# Shaping a nanobody against a bacterial DUF386 domain-containing protein

This site on a bacterial DUF386 domain-containing protein posed a problem of mixed chemistry. Its strands and loops set phenylalanine and methionine among lysines, glutamates and asparagines, so a binder had to cover nonpolar surface while leaving polar groups satisfied.

Target sequence: MAIFGNIEILKKQIKDTRFSTAFEYLTKVLNEKSEEYKRLKSYNLNAFEKIVLDKNNFALEQTYFSKDREKCFFEAHIKNIDVQFILEGEEIIEVDNIKNLNVYFKYNENMDLIKYGDSNFSSSIKLKKGDIAIFFPDDAHMPCIKINEPIKVIKTVVKVKV

Starting nanobody (VHH): QVQLQESGGGLVQPGGSLRLSCAASGSTIDLLRIGWYRQVPGKERELVATINFYDLTSFADSARGRFTISRGNAKNTVYLQMNNLKPEDTAVYYCWSDSLSTVDGDTWGQGTQVTVSS

The predicted pose of the binder on its target:
Amino acid sequence: MAIFGNIEILKKQIKDTRFSTAFEYLTKVLNEKSEEYKRLKSYNLNAFEKIVLDKNNFALEQTYFSKDREKCFFEAHIKNIDVQFILEGEEIIEVDNIKNLNVYFKYNENMDLIKYGDSNFSSSIKLKKGDIAIFFPDDAHMPCIKINEPIKVIKTVVKVKV
Amino acid sequence: QVQLQESGGGLVQPGGSLRLSCAASGSTIDLLRIGWYRQVPGKERELVATINFYDLTSFADSARGRFTISRGNAKNTVYLQMNNLKPEDTAVYYCWSDSLSTVDGDTWGQGTQVTVSS
Repeated sequence: MAIFGNIEILKKQIKDTRFSTAFEYLTKVLNEKSEEYKRLKSYNLNAFEKIVLDKNNFALEQTYFSKDREKCFFEAHIKNIDVQFILEGEEIIEVDNIKNLNVYFKYNENMDLIKYGDSNFSSSIKLKKGDIAIFFPDDAHMPCIKINEPIKVIKTVVKVKV
Repeated sequence: QVQLQESGGGLVQPGGSLRLSCAASGSTIDLLRIGWYRQVPGKERELVATINFYDLTSFADSARGRFTISRGNAKNTVYLQMNNLKPEDTAVYYCWSDSLSTVDGDTWGQGTQVTVSS
């Protein structure tokens, strides 16, 4: 089941040690003096970079403009849990259980990705700077949706091995 | 398994154009993060252009404004259109796809030679 909230609260509540590396990395991302923060702030728009954290964890550091919902899609992952964190900007992520959705594109092992069709009854979560969302394999999610107007988002997504 | 095969390299004069093709098998190109690297002998491979499954594209500074990257659905193929070619664009061009399942696992094509002769 998807989990979301402010990172400072969630890192105290979540005791699953699979997330230890993710929370250590995100603590550095929030620290304006860190190399991680400076790197994320320095990316050009449309950056998408893979950063290896350890043997079970990597981050996808990215920048983009949030967009109209009609240009977004539902996705899910089998091998990794998503820990999505907003450093700058804001967006909506819709979430639904994969059992309620039809597969649109079958699972791709290299990308760890399934695309799903649209949902009739998804939940919407609004994320801003300092918020995280955690999506498990059963949590189909549609990220990148603008709240009001398209704005620049600086996001990192930690992939945590299941 | 994703497999990548490049084509379209060759000899071209400065200011000319070439279109490189990367045919993918084992997955649809709509689901891949895929792009192009190039290598001059004696130097490291350098990124040229990427396209991700969100349809966002990125280019190295040396390619920006001259190269475009696109997808051809009918042939499961990614194209690199290279315009206004310069002698410094001479290299072996490799199609590449990234694994986002694990911490490692890049997939590479065999490479295609592009030569821009003055």

Every structure and binding verdict here came from computation, not experiment. Numbering runs sequentially along each chain rather than following an antibody scheme. Each round made substitutions in the baseline, the best nanobody so far.

## Round 1: p.Ser101Phe and p.Val103Leu

In the binder's CDR3, Ser101 hydrogen-bonded to target Asn80, Glu109, Asn110 and Asp112, while Val103 touched target Lys50, Val52 and Phe58. The change to phenylalanine and leucine seemed to hurt predicted binding badly. No reliable pose emerged. A ring may have disrupted the serine's polar network, but neither substitution was tested alone.

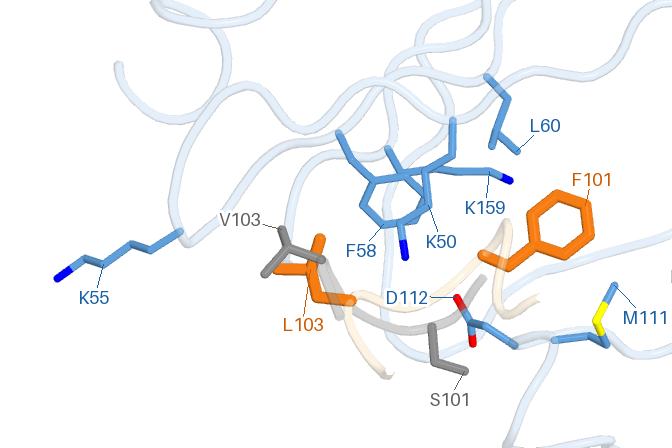
Substitutions p.Ser101Phe and p.Val103Leu, with old side chains gray, new ones orange, and target residues including Lys50, Phe58 and Asp112 blue. Each close-up shows one of several predicted models, with close polar atoms joined by dashes; the discussion ignores those that don't recur across predictions.

## Round 2: p.Leu31Tyr

Leu31 in CDR1 lay against target Phe105, Asn108, Leu113 and Lys115. The tyrosine variant, built from the baseline, was predicted to be the stronger binder and was carried forward. Tyr31 rested on target Asn108 and Met111, suggesting that a ring with a polar tip suited this partly polar loop.

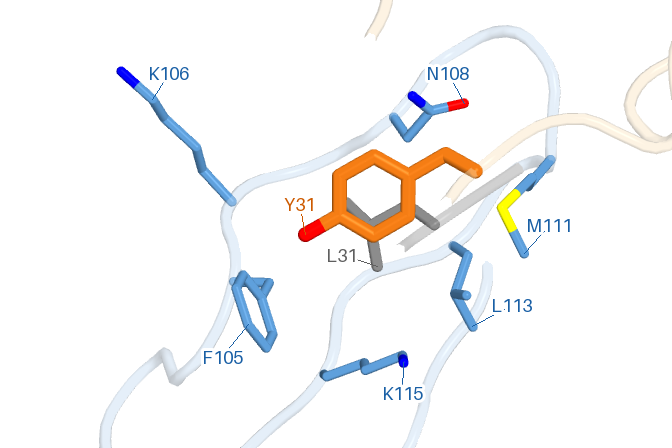
Substitution p.Leu31Tyr with target Phe105, Asn108 and Met111.

## Round 3: p.Leu100Ser

Leu100 in CDR3 nestled against target Phe48 and Met111 and shared a backbone hydrogen bond with target Asn110. The serine variant looked, in the model, like a far worse binder than the baseline. It could not be placed reliably, probably because a small hydroxyl side chain could not cover those nonpolar neighbors.

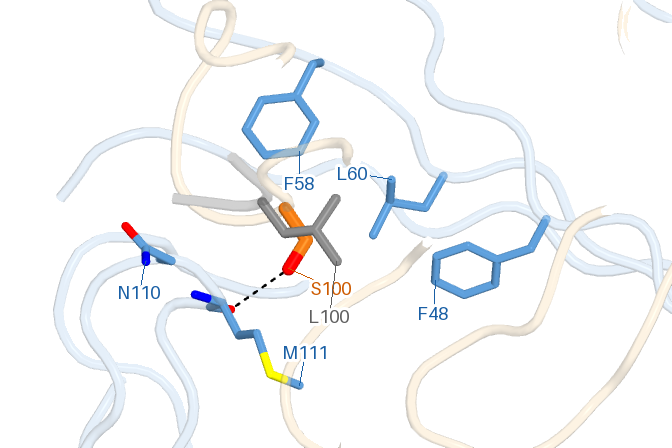
Substitution p.Leu100Ser with target Phe48, Asn110 and Met111.

## Round 4: p.Tyr31Phe and p.Ser99Asp

Binder Tyr31 touched target Asn108 and Met111, and the backbone of CDR3 Ser99 hydrogen-bonded to target Lys50. With phenylalanine and aspartate, the predicted binding outlook was likely neutral, and the baseline stayed. Phe31 kept only target Met111, while Asp99 added a hydrogen bond to target Asn110. The effects may have cancelled, or both may have been small.

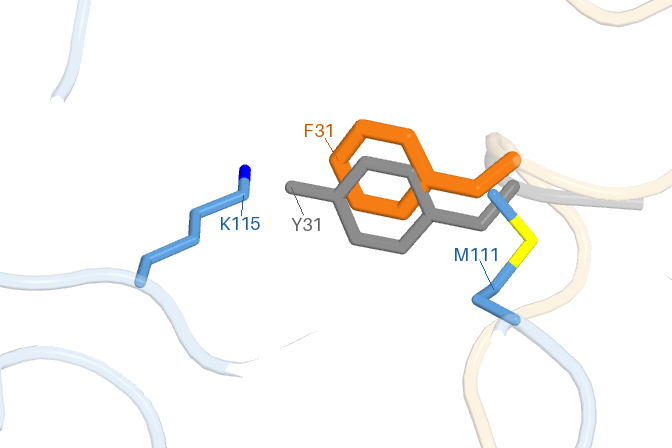
Substitution p.Tyr31Phe with target Met111 and Lys115, the old binder laid onto the new pose.

## Round 5: p.Val103Asn

Binder Val103 now lay against target Val52 and Lys55 through Phe58, its backbone bonded to target Lys50. In summary, asparagine was a predicted setback. It hydrogen-bonded to the backbone of target Asp54 and Lys55 but lost the Lys50 bond and some packing. The new bonds perhaps failed to repay the cost of stripping water from an amide.

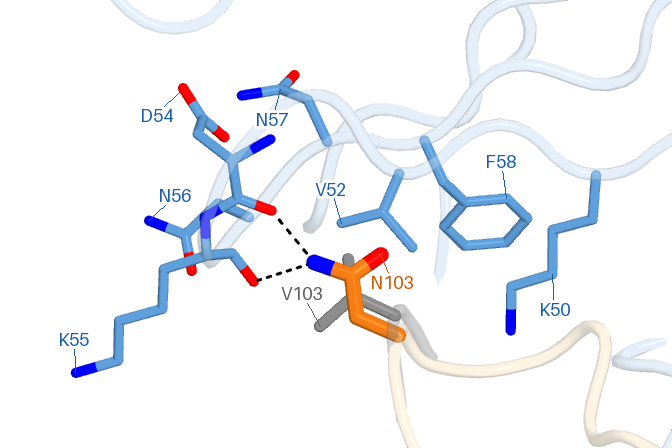
Substitution p.Val103Asn with target Val52, Asp54, Lys55 and Phe58.

## Round 6: p.Asp98His and p.Leu100Gly

In CDR3, Asp98 only grazed target Lys50 and Asn110, while Leu100 covered target Phe48 and Met111. Once histidine and glycine were introduced, binding was expected to fall sharply relative to the baseline. No dependable complex emerged. Losing the leucine side chain could explain this, though the histidine's share remained unknown.

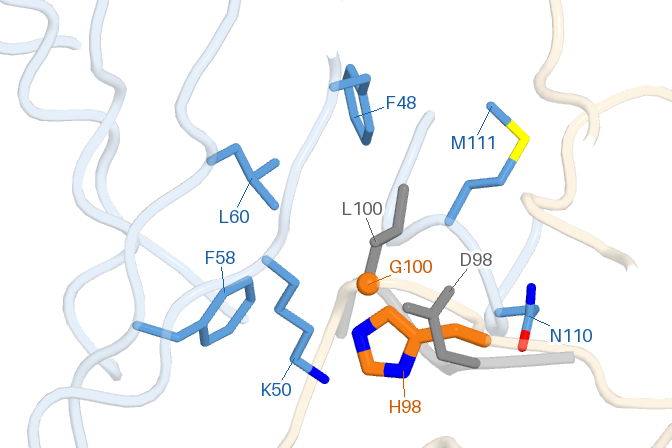
Substitutions p.Asp98His and p.Leu100Gly laid onto the earlier pose, with target Phe48, Lys50 and Met111.

## Round 7: p.Leu100Ile

Binder Leu100, still against target Phe48 and Met111, was exchanged for its isomer. The change seemed to hurt predicted binding severely, leaving the pose uncertain. Hydrophobicity alone was apparently insufficient: isoleucine branches closer to the backbone, which may have spoiled the fit.

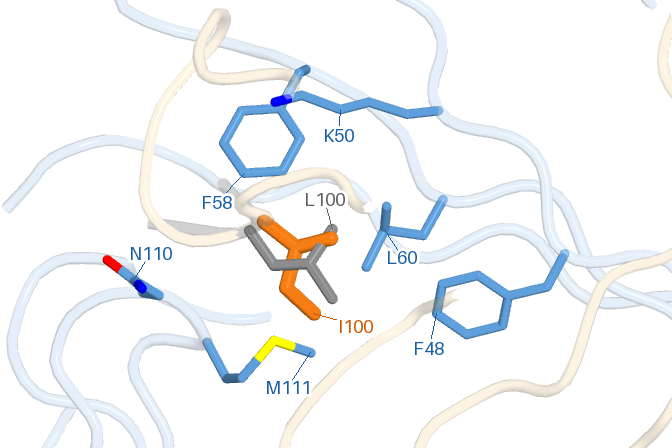
Substitution p.Leu100Ile with target Phe48, Asn110 and Met111.

## Round 8: p.Phe53Pro

Phe53 in CDR2 contacted target Phe48 and Met111. Built from the baseline, the proline variant was modelled as the stronger binder and was kept. Pro53 retained target Met111, binder Asn52 and Tyr54 settled onto target Phe48, and binder Ser27 gained a hydrogen bond to target Asn110. A compact, rigid residue may have positioned its neighbors better.

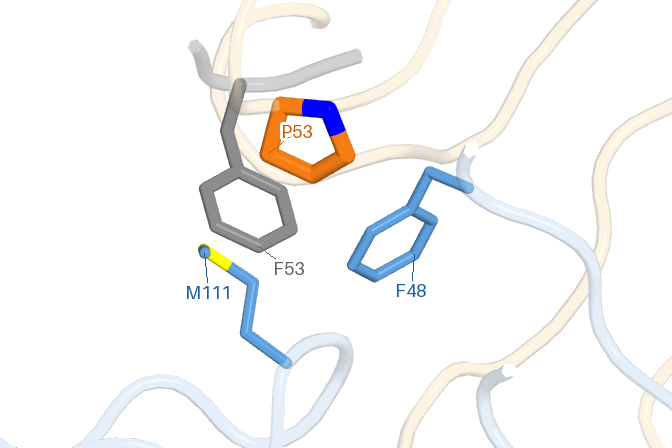
Substitution p.Phe53Pro with target Phe48 and Met111.

## Round 9: p.Asn52Lys and p.Tyr54Phe

Both CDR2 residues leaned on target Phe48, and Tyr54 also reached target Met111. The lysine and phenylalanine variant looked like a much worse binder than the baseline in the prediction. Without a trustworthy pose, the contacts could not show whether the added charge and length or the missing hydroxyl mattered more.

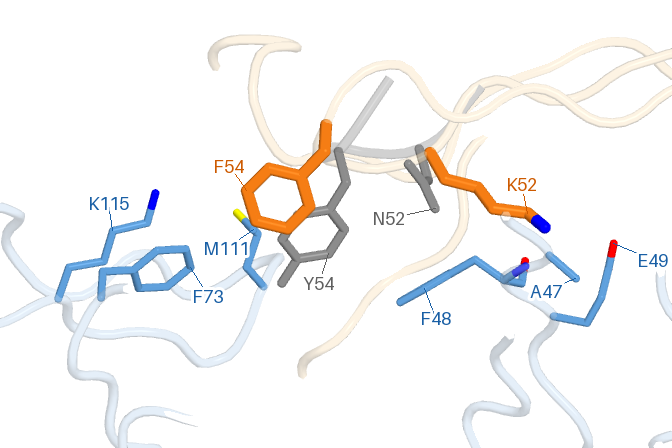
Substitutions p.Asn52Lys and p.Tyr54Phe laid onto the earlier pose, with target Phe48, Glu49 and Met111.

## Round 10: p.Thr28Asp and p.Val103Pro

Thr28 in CDR1 had no persistent partner, while binder Val103 touched target Lys50, Val52 and Lys55 through Phe58. With aspartate and proline, the computed binding outlook was likely positive, and both entered the baseline. Asp28 also lacked a steady contact, and Pro103 kept all the valine's partners except Val52. Proline may have stiffened CDR3, although the added negative charge could also have contributed.

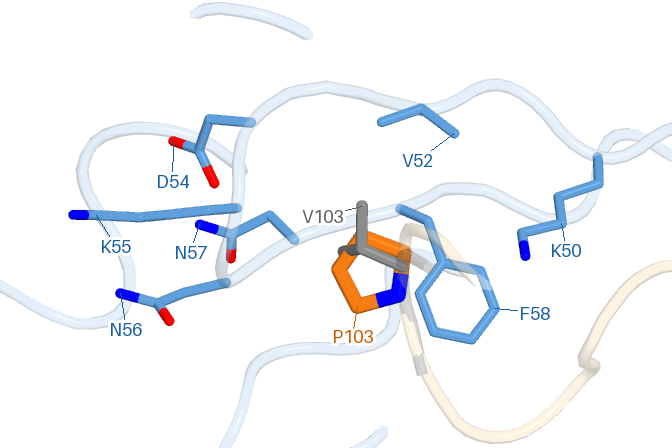
Substitution p.Val103Pro with target Lys50, Lys55 and Phe58.

## Round 11: p.Tyr31Trp

Binder Tyr31 now rested on target Phe105, Asn108 and Met111. Tryptophan amounted to a setback for predicted binding. It touched the same residues, so the contacts did not explain the loss; the larger ring may have fitted less comfortably.

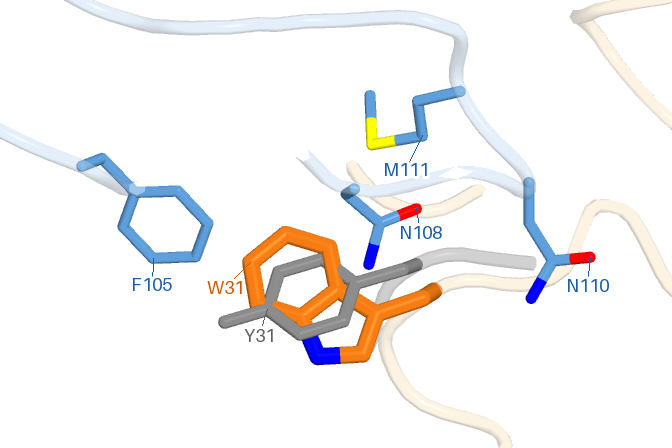
Substitution p.Tyr31Trp with target Phe105, Asn108 and Met111.

## Round 12: p.Leu100Pro

Binder Leu100 sat on target Phe48 and bonded backbone to backbone with target Asn110. With proline in its place, binding was expected to drop far below the baseline. No convincing pose was found. Proline lacks both leucine's reach and a backbone NH, so packing and hydrogen bonding may both have suffered.

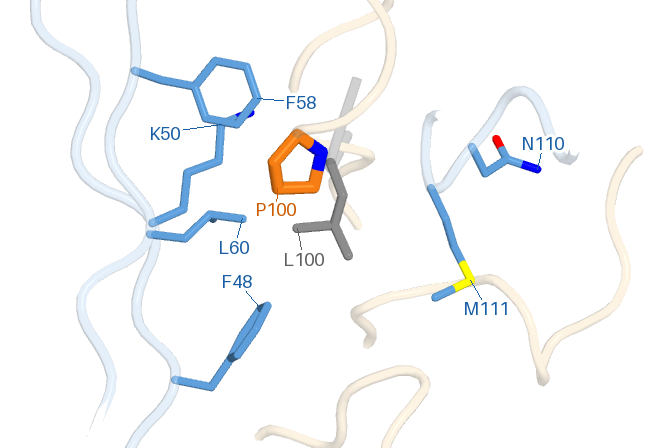
Substitution p.Leu100Pro laid onto the earlier pose, with target Phe48 and Asn110.

## Round 13: p.Pro103Met

Binder Pro103 lay along target Lys55 through Phe58, its backbone bonded to target Lys50. The change to methionine seemed to hurt modelled binding greatly. Met103 kept those contacts and added target Val52, so lost contacts were no explanation. A long, flexible side chain may have been costlier to hold in place.

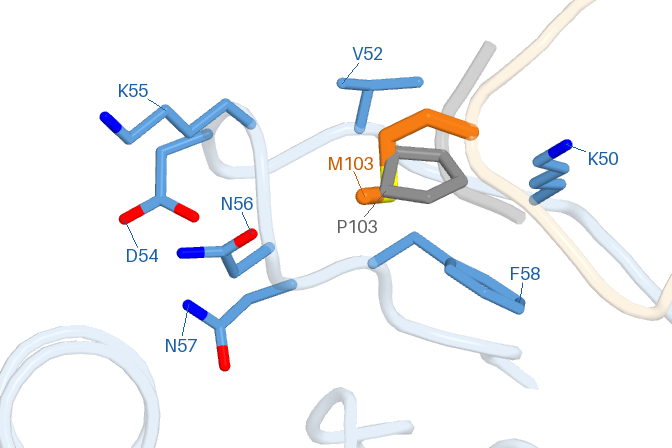
Substitution p.Pro103Met with target Val52, Lys55 and Phe58.

## Round 14: p.Pro53Lys

Binder Pro53 touched target Met111. The lysine variant made from this baseline was predicted to be by far the weaker binder. Lys53 formed a salt bridge with target Glu75 and touched target Leu113, but the pose shifted. Binder Ser27 and Leu32 lost target Asn110, and binder Tyr54 lost target Met111. The ion pair apparently could not offset that rearrangement.

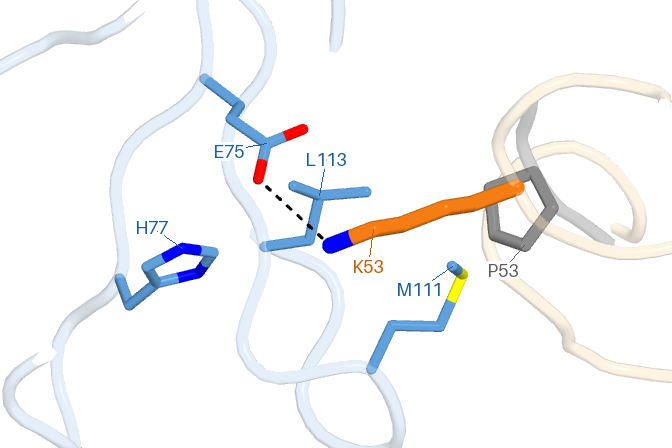
Substitution p.Pro53Lys with target Glu75, Met111 and Leu113, the old binder laid onto the new pose.

## Round 15: p.Leu56Ile and p.Ser99Asp

Leu56 in CDR2 touched target Asn46, and binder Ser99 held target Lys50 through its backbone. The isoleucine and aspartate variant looked like a better binder in the model and became the baseline. Ile56 met target Phe48, while Asp99 added a salt bridge to target Lys50 and contact with target Asn110. Both pairings made chemical sense, but neither substitution was isolated, and Asp99 had also belonged to the neutral pair in round 4.

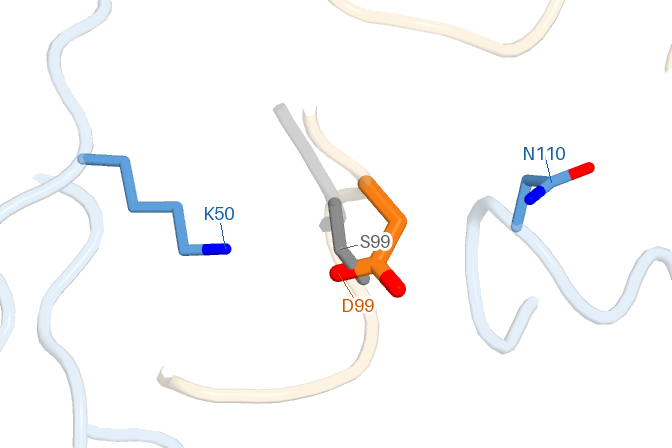
Substitution p.Ser99Asp with target Lys50 and Asn110.

## Round 16: p.Thr102Asp and p.Pro103Ala

In CDR3, the Thr102 backbone bonded to target Lys50, and Pro103 covered target Lys55 through Phe58. With aspartate and alanine, the predicted binding outlook was strongly negative. The pose moved, Ala103 no longer reached target Asn56 or Asn57, and binder Tyr31 lost target Phe105 and Asn108. Reduced packing, a looser loop or the extra charge could each have been responsible.

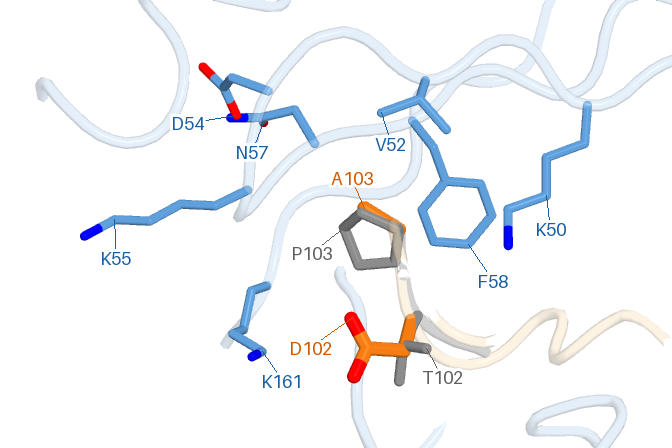
Substitutions p.Thr102Asp and p.Pro103Ala with target Lys50, Lys55 and Phe58.

## The resulting design

The best design combined p.Thr28Asp, p.Leu31Tyr, p.Phe53Pro, p.Leu56Ile, p.Ser99Asp and p.Val103Pro. It was predicted to bind far better than the starting nanobody, with a confidently modelled interface.

Final sequence: QVQLQESGGGLVQPGGSLRLSCAASGSDIDYLRIGWYRQVPGKERELVATINPYDITSFADSARGRFTISRGNAKNTVYLQMNNLKPEDTAVYYCWSDDLSTPDGDTWGQGTQVTVSS

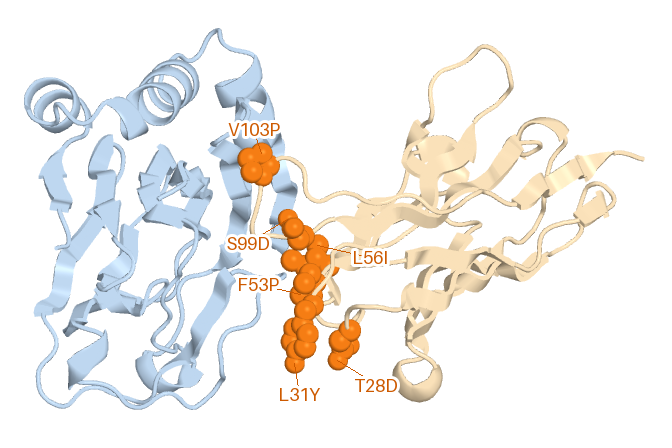
The final complex, with the target pale blue, the binder pale orange and side chains differing from the start as orange spheres.

## What the predictions favored

CDR3 carried the core of the modelled interface. The predictions favored leucine at binder position 100, against target Phe48 and Met111, and even isoleucine was no substitute. Beside it, the best design kept a small, polar Ser101 at target Asn80, Glu109 and Asn110, and paired acidic Asp98 and Asp99 with target Lys50. Binder position 103 did best with a compact nonpolar residue, proline or valine.

Around that core, the predictions favored tyrosine at binder position 31 and proline at 53, both on target Met111, with binder Tyr54 and Ile56 covering target Phe48. They argued against replacing binder Leu100, enlarging position 31 to tryptophan, putting lysine at 53, or using asparagine or methionine at 103. A new hydrogen bond or salt bridge was not enough by itself to improve predicted binding.